# Editing a nanobody against a DUF3791 domain-containing protein

The target was a DUF3791 domain-containing protein from Bacteroidales.

Target sequence: MNNETQFLIDSLVERLVVWTMEEFNLSLQEALSVVYNSQLYEKILDVETGLYYQSSRYNYNLLRREITLGKIA

Starting nanobody (VHH), numbered sequentially rather than by an antibody scheme: QVQLQESGGGLVQPGGSLRLSCAASGGISSKIIMSWVRQAPGEGREWVSSIRLSDGSTFYADSVKGRFTIARDNVKNTLYLLMDSLKSDDTAVYYCAKSIRLGGRPLPLHWGQGTQVTVSS

All structures and binding outcomes below were computed, not measured.

## Round 1: H110->E

Binder H110, in CDR3, grazed target E30. Status of H110->E: predicted affinity diminished versus the running best, the starting design.

E110 put a negative charge near that of E30, so repulsion was the likely cause. Packing around target V34 also shifted, and the edit was dropped.

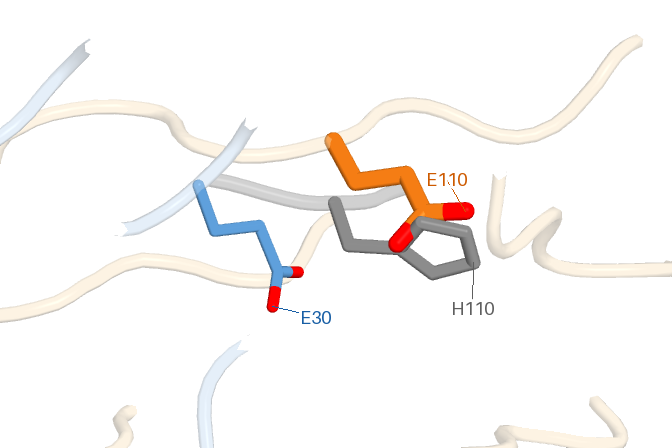
H110->E beside target E30, with the old side chain gray, the new one orange and the target residue blue. Throughout, dashed lines are the polar contacts of just the one model drawn; the text follows the consensus of the predictions, so the two can differ.

## Round 2: R101->K

Binder R101, in CDR3, made marginal contact with target E66, I67 and G70. Predicted binding after R101->K was about the same.

K101 brushed only I67, and binder I100 lost its packing on target V34. Exchanging one long, positive side chain for another probably changed little. The starting design stayed.

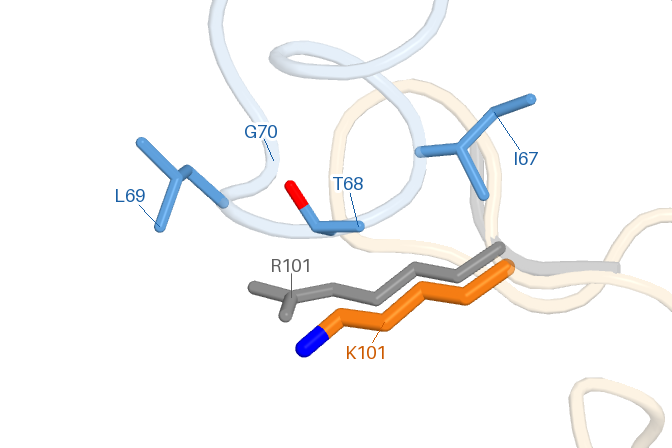
R101->K with target I67, T68, L69 and G70.

## Round 3: S29->W

Binder S29, in CDR1, rested against target F24. Of note, S29->W weakened predicted affinity for the target.

No reliable bound arrangement emerged, so contacts could not explain the result. Tryptophan may have been too bulky for the space serine occupied. The edit was discarded.

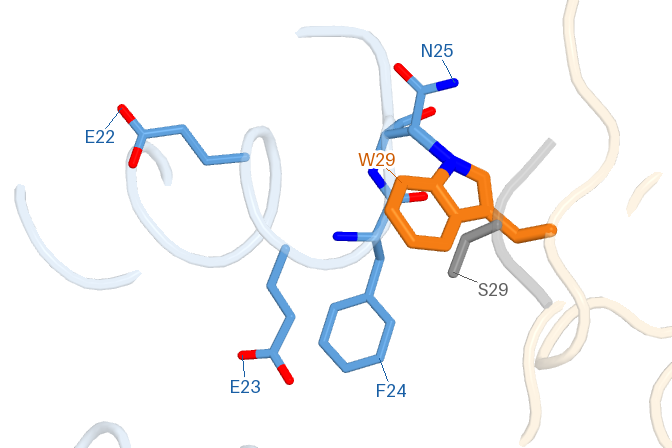
S29->W with target E22, E23, F24 and N25.

## Round 4: I28->T and I100->V

Binder I28, in CDR1, skimmed target N25, while I100, in CDR3, packed against target F24, V34 and I67. Put simply, the pair was predicted to make the binder stick less tightly.

T28 had no consistent contact, V100 kept only I67, and the backbone of binder G27 lost its hydrogen bond to N25. Any of these losses could have mattered, and neither edit could be blamed alone. Neither was kept.

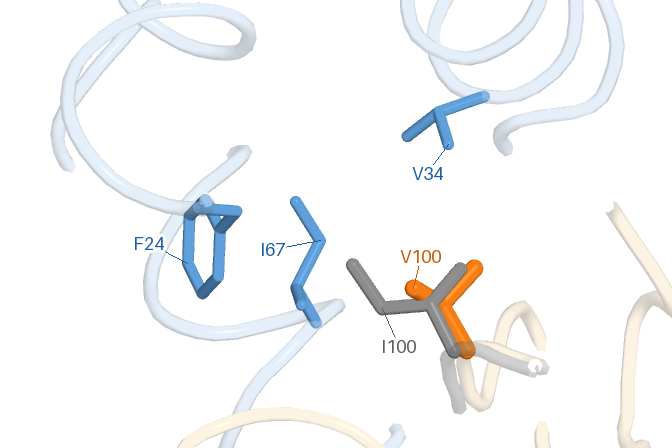
I100->V with target F24, V34 and I67.

## Round 5: G27->L

Binder G27, in CDR1, hydrogen-bonded through its backbone to target N25. Status of G27->L: predicted affinity was roughly retained from the running best.

L27 lost the bond and only grazed N25, suggesting that this bond was not essential. The running best kept its glycine.

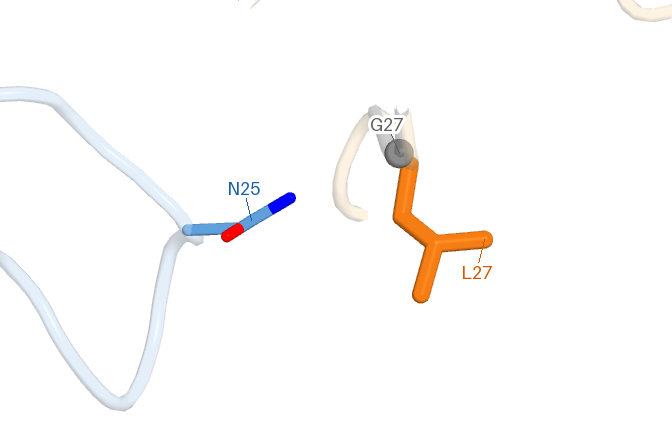
G27->L beside target N25.

## Round 6: R101->A

Binder R101, in CDR3, lay loosely against target E66, I67 and G70. Predicted binding after R101->A was stronger, making this the running best.

A101 touched the same residues just as lightly, but binder I33, W47 and F59 now packed against target I72, while the bond from binder G27 to target N25 disappeared. Removing the long side chain probably let the target's C-terminal loop settle onto this hydrophobic face of the nanobody.

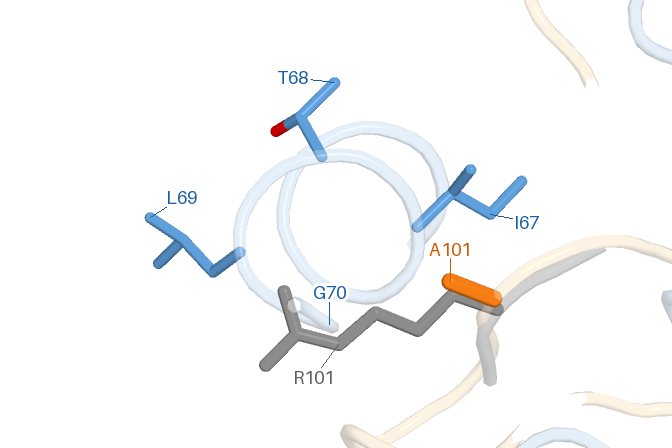
R101->A with target I67, T68, L69 and G70.

## Round 7: I100->V and P106->V

In the binder's CDR3, I100 packed against target F24, V34 and I67, and P106 brushed target I72. Notably, these edits together improved predicted affinity, and both were carried forward.

V100 kept V34 and I67 but not F24, and V106 still only brushed I72. Binder R52 gained hydrogen bonds to the backbone of target T68 and G70, binder G27 regained target N25, and binder L107 left target V34. A firmer hold on the target's C-terminal end may have explained the gain. Neither edit was isolated, and I100->V had belonged to a losing pair in round 4, so its own effect remained unclear.

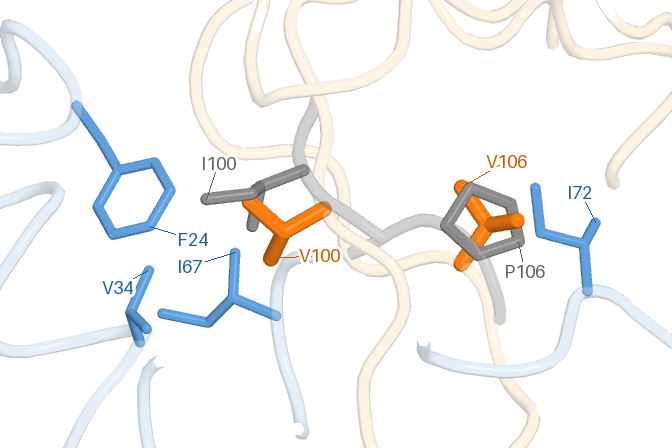
I100->V and P106->V with target F24, V34, I67 and I72.

## Round 8: L109->Y

Binder L109, in CDR3, nestled among target L26, E30 and V34. In short, L109->Y was predicted to make the binder stick far less tightly.

The modelled complex was too uncertain to assign contacts. A larger, rigid ring with a polar tip probably could not fit the patch that leucine filled. Leucine stayed.

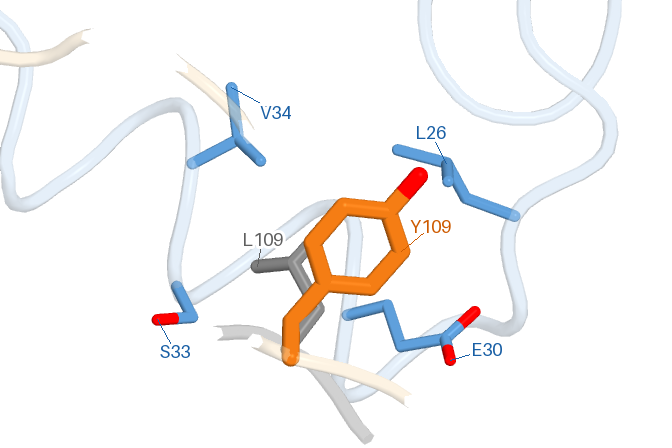
L109->Y with target L26, E30, S33 and V34.

## Round 9: K31->I

Binder K31, in CDR1, lay against target E23 and F24 and formed a salt bridge with E23. Status of K31->I: computed affinity fell below that of the running best.

I31 made no lasting contact. Binder S29 also came away from F24, among other shifts, although binder S30 and G104 picked up target N25 and A73, respectively. Lysine likely suited this spot because its long stem could lie on the ring while its charge met the glutamate. It was retained.

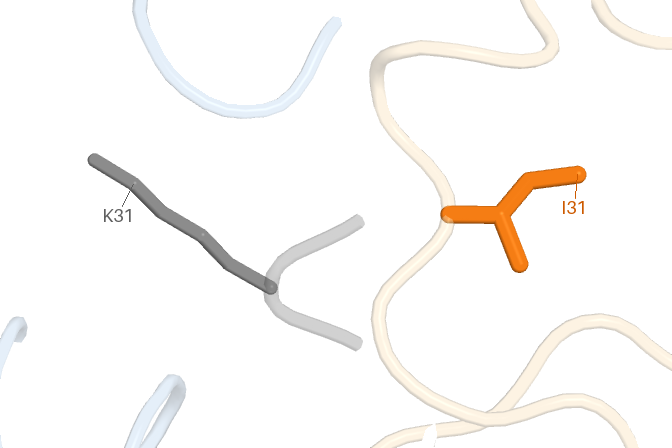
K31->I, with the old binder laid onto the new pose and no target residue near enough to draw.

## Round 10: I32->L

Binder I32, in CDR1, packed against target F24. Modelled binding after I32->L was essentially unchanged.

L32 met F24 too, though binder G27 lost its bond to target N25. Either aliphatic side chain seemed able to cover the ring. The edit was not adopted.

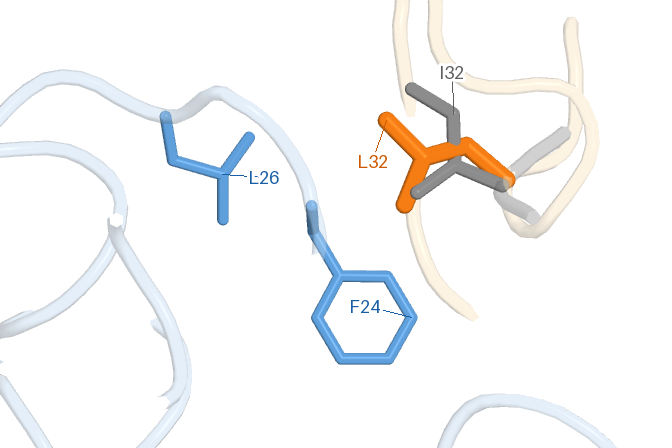
I32->L with target F24 and L26.

## Round 11: D55->G

Binder D55, in CDR2, had no consistent contact with the target. As for D55->G, it left predicted affinity about where it was.

G55 was equally uninvolved, although binder A101 lost its packing on target G70. Position 55 probably lay too far from the interface to matter much, and the running best stood.

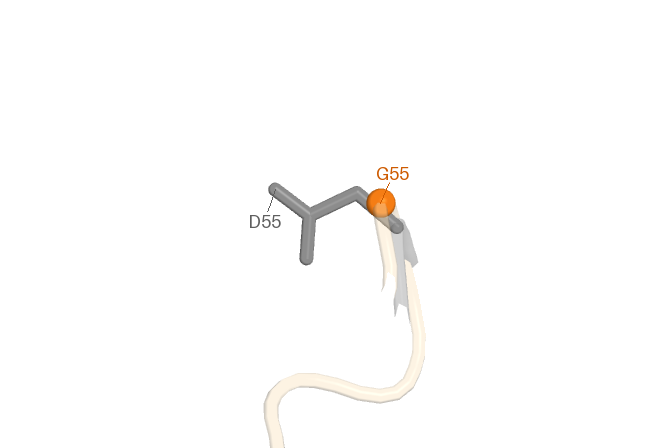
D55->G, with no target residue near enough to draw.

## Round 12: G103->N

Binder G103, in CDR3, lightly touched target Q39 and E66. Put simply, G103->N was predicted to make the binder stick more tightly, and it joined the running best.

N103 packed against Q39 and hydrogen-bonded to target E42, while its backbone bonded to E66. Binder L102 gained target I67, and binder V100 lost target V34. The amide likely helped by reaching polar partners that glycine, with no side chain, could not.

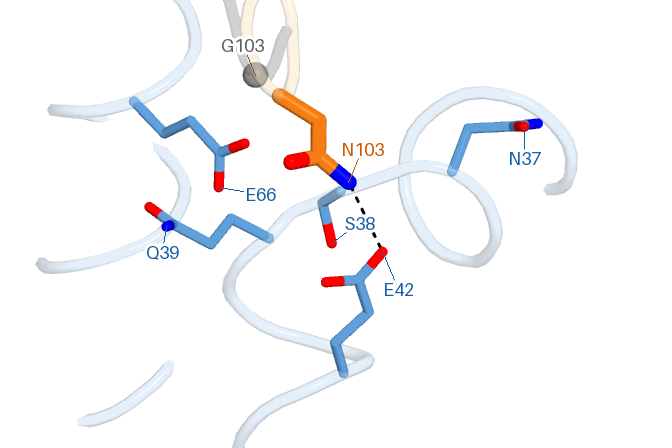
G103->N with target N37, S38, Q39, E42 and E66.

## Round 13: L102->A

Binder L102, in CDR3, packed against target V34, N37, S38, E66 and I67. Status of L102->A: predicted affinity improved over the running best, and the edit was kept.

A102 only skimmed N37, S38 and E66, but binder V100 now packed against V34 and I67, and binder N103 against S38. Binder W47 lost target I72, and binder R105 lost a hydrogen bond to N37. Leucine may have crowded this partly polar site, so that trimming it let its neighbors seat better.

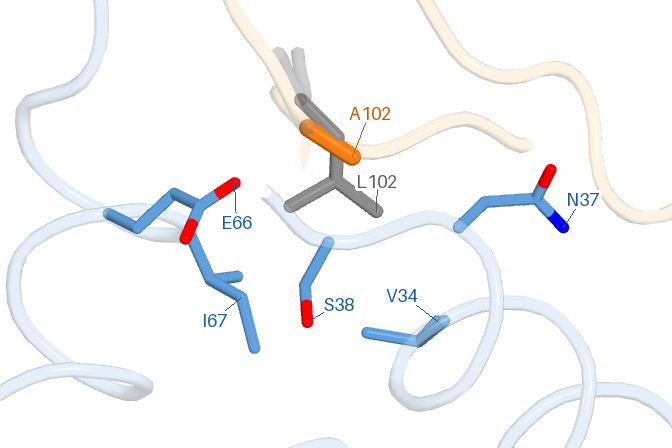
L102->A with target V34, N37, S38, E66 and I67.

## Round 14: R52->Y and V100->Y

Binder R52, in CDR2, hydrogen-bonded to the backbone of target T68 and G70, and V100, in CDR3, sat against target V34 and I67. Predicted binding after the two edits was far weaker.

The binder could not be placed on the target with confidence. Tyrosine may have failed to replace arginine's bonds, overfilled the space at position 100, or both. The effects could not be separated, and both edits were dropped.

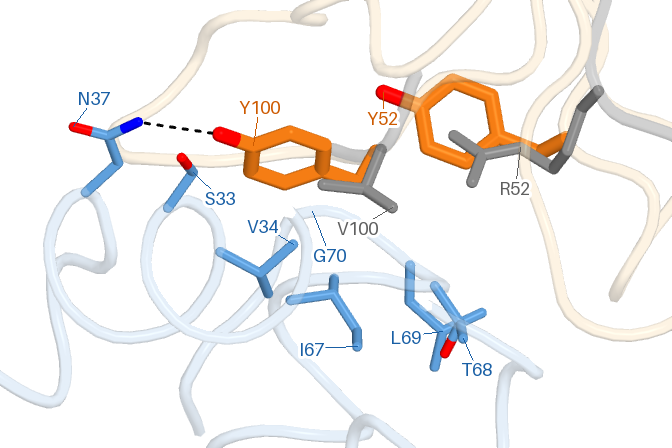
R52->Y and V100->Y with target residues including V34, I67, T68 and G70.

## Round 15: A101->F

Binder A101, in CDR3, by now packed against target I67 and G70. Of note, A101->F weakened computed affinity for the target.

F101 spread across target I67, T68, L69 and G70 and made a backbone hydrogen bond with I67. However, binder I33, W47 and R52 lost their respective contacts with target I72, A73 and G70. The ring probably displaced the target's loop from its other partners. Alanine stayed.

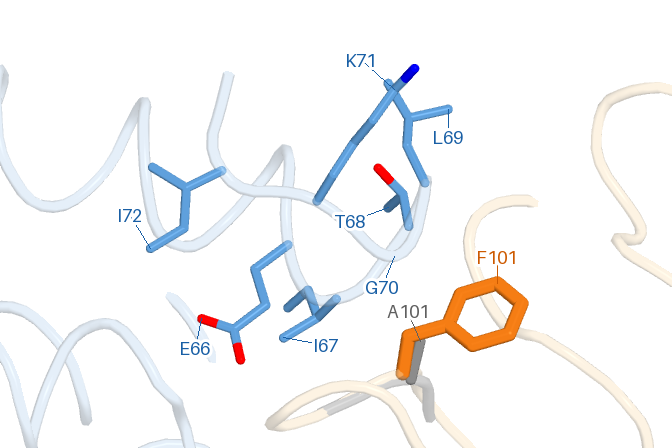
A101->F with target E66 through I72.

## Round 16: A101->Q

Binder A101, resting on target I67 and G70, was changed to glutamine. In plain terms, A101->Q was predicted to make the binder stick less tightly.

Q101 packed against target I67, G70, K71 and I72 and hydrogen-bonded to the backbone of G70 and K71. Yet binder R52, V100 and N103 lost their respective contacts with target T68, I67 and S38. As with phenylalanine, a larger side chain apparently gained contacts at its neighbors' expense, and it was not kept.

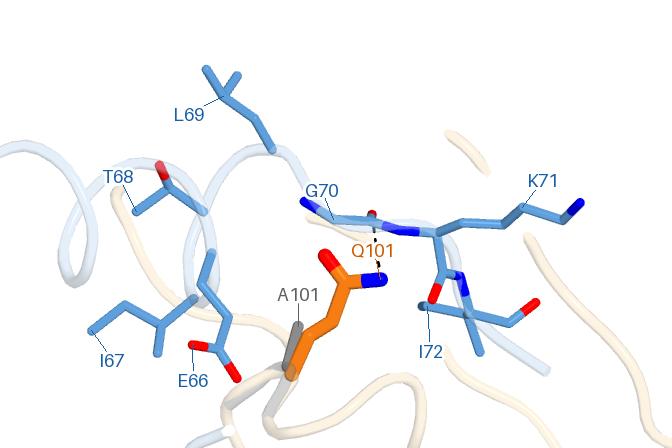
A101->Q with target E66 through I72.

## The overall best design

The overall best came from round 13 and carried I100->V, R101->A, L102->A, G103->N and P106->V. It was predicted to bind far better than the starting design, and its interface was modelled with confidence.

Final sequence: QVQLQESGGGLVQPGGSLRLSCAASGGISSKIIMSWVRQAPGEGREWVSSIRLSDGSTFYADSVKGRFTIARDNVKNTLYLLMDSLKSDDTAVYYCAKSVAANGRVLPLHWGQGTQVTVSS

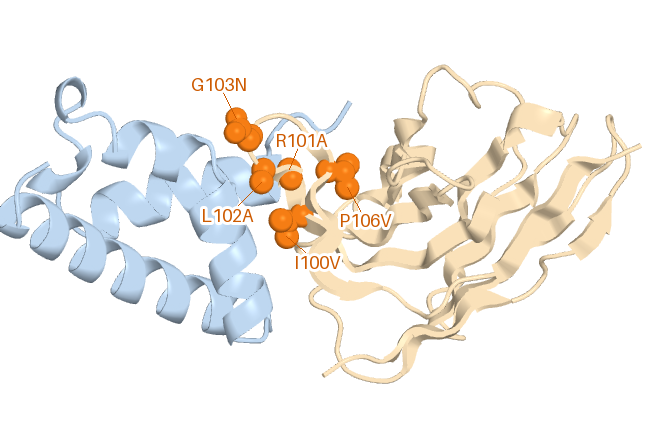
The whole final complex, with the target pale blue, the binder pale orange and side chains that differ from the start as orange spheres.

## What this target wants from a binder

The predictions favored compact side chains in the middle of CDR3: valine at 100 against target V34 and I67, alanine at 101 and 102, and asparagine at 103 to reach target Q39 and E42. The best design also kept binder L109 on target L26, E30 and V34, binder L107 on target N37, and a salt bridge from binder K98 to E30.

In CDR1, they favored a positive K31 for target E23, with a small S29 and either isoleucine or leucine at 32 around target F24. The target's C-terminal end was held by hydrogen bonds from binder R52, and by hydrophobic binder residues I33, W47, F59 and V106 around target I72 and A73.

The predictions disfavored a negative charge at binder position 110, a hydrophobic replacement for K31, large aromatics at 29 or 109, paired tyrosines at 52 and 100, and every side chain tried at 101 that was larger than alanine. At 101 and 102, they favored small residues that appeared to leave room for the rest of the interface, even when larger ones made more contacts of their own.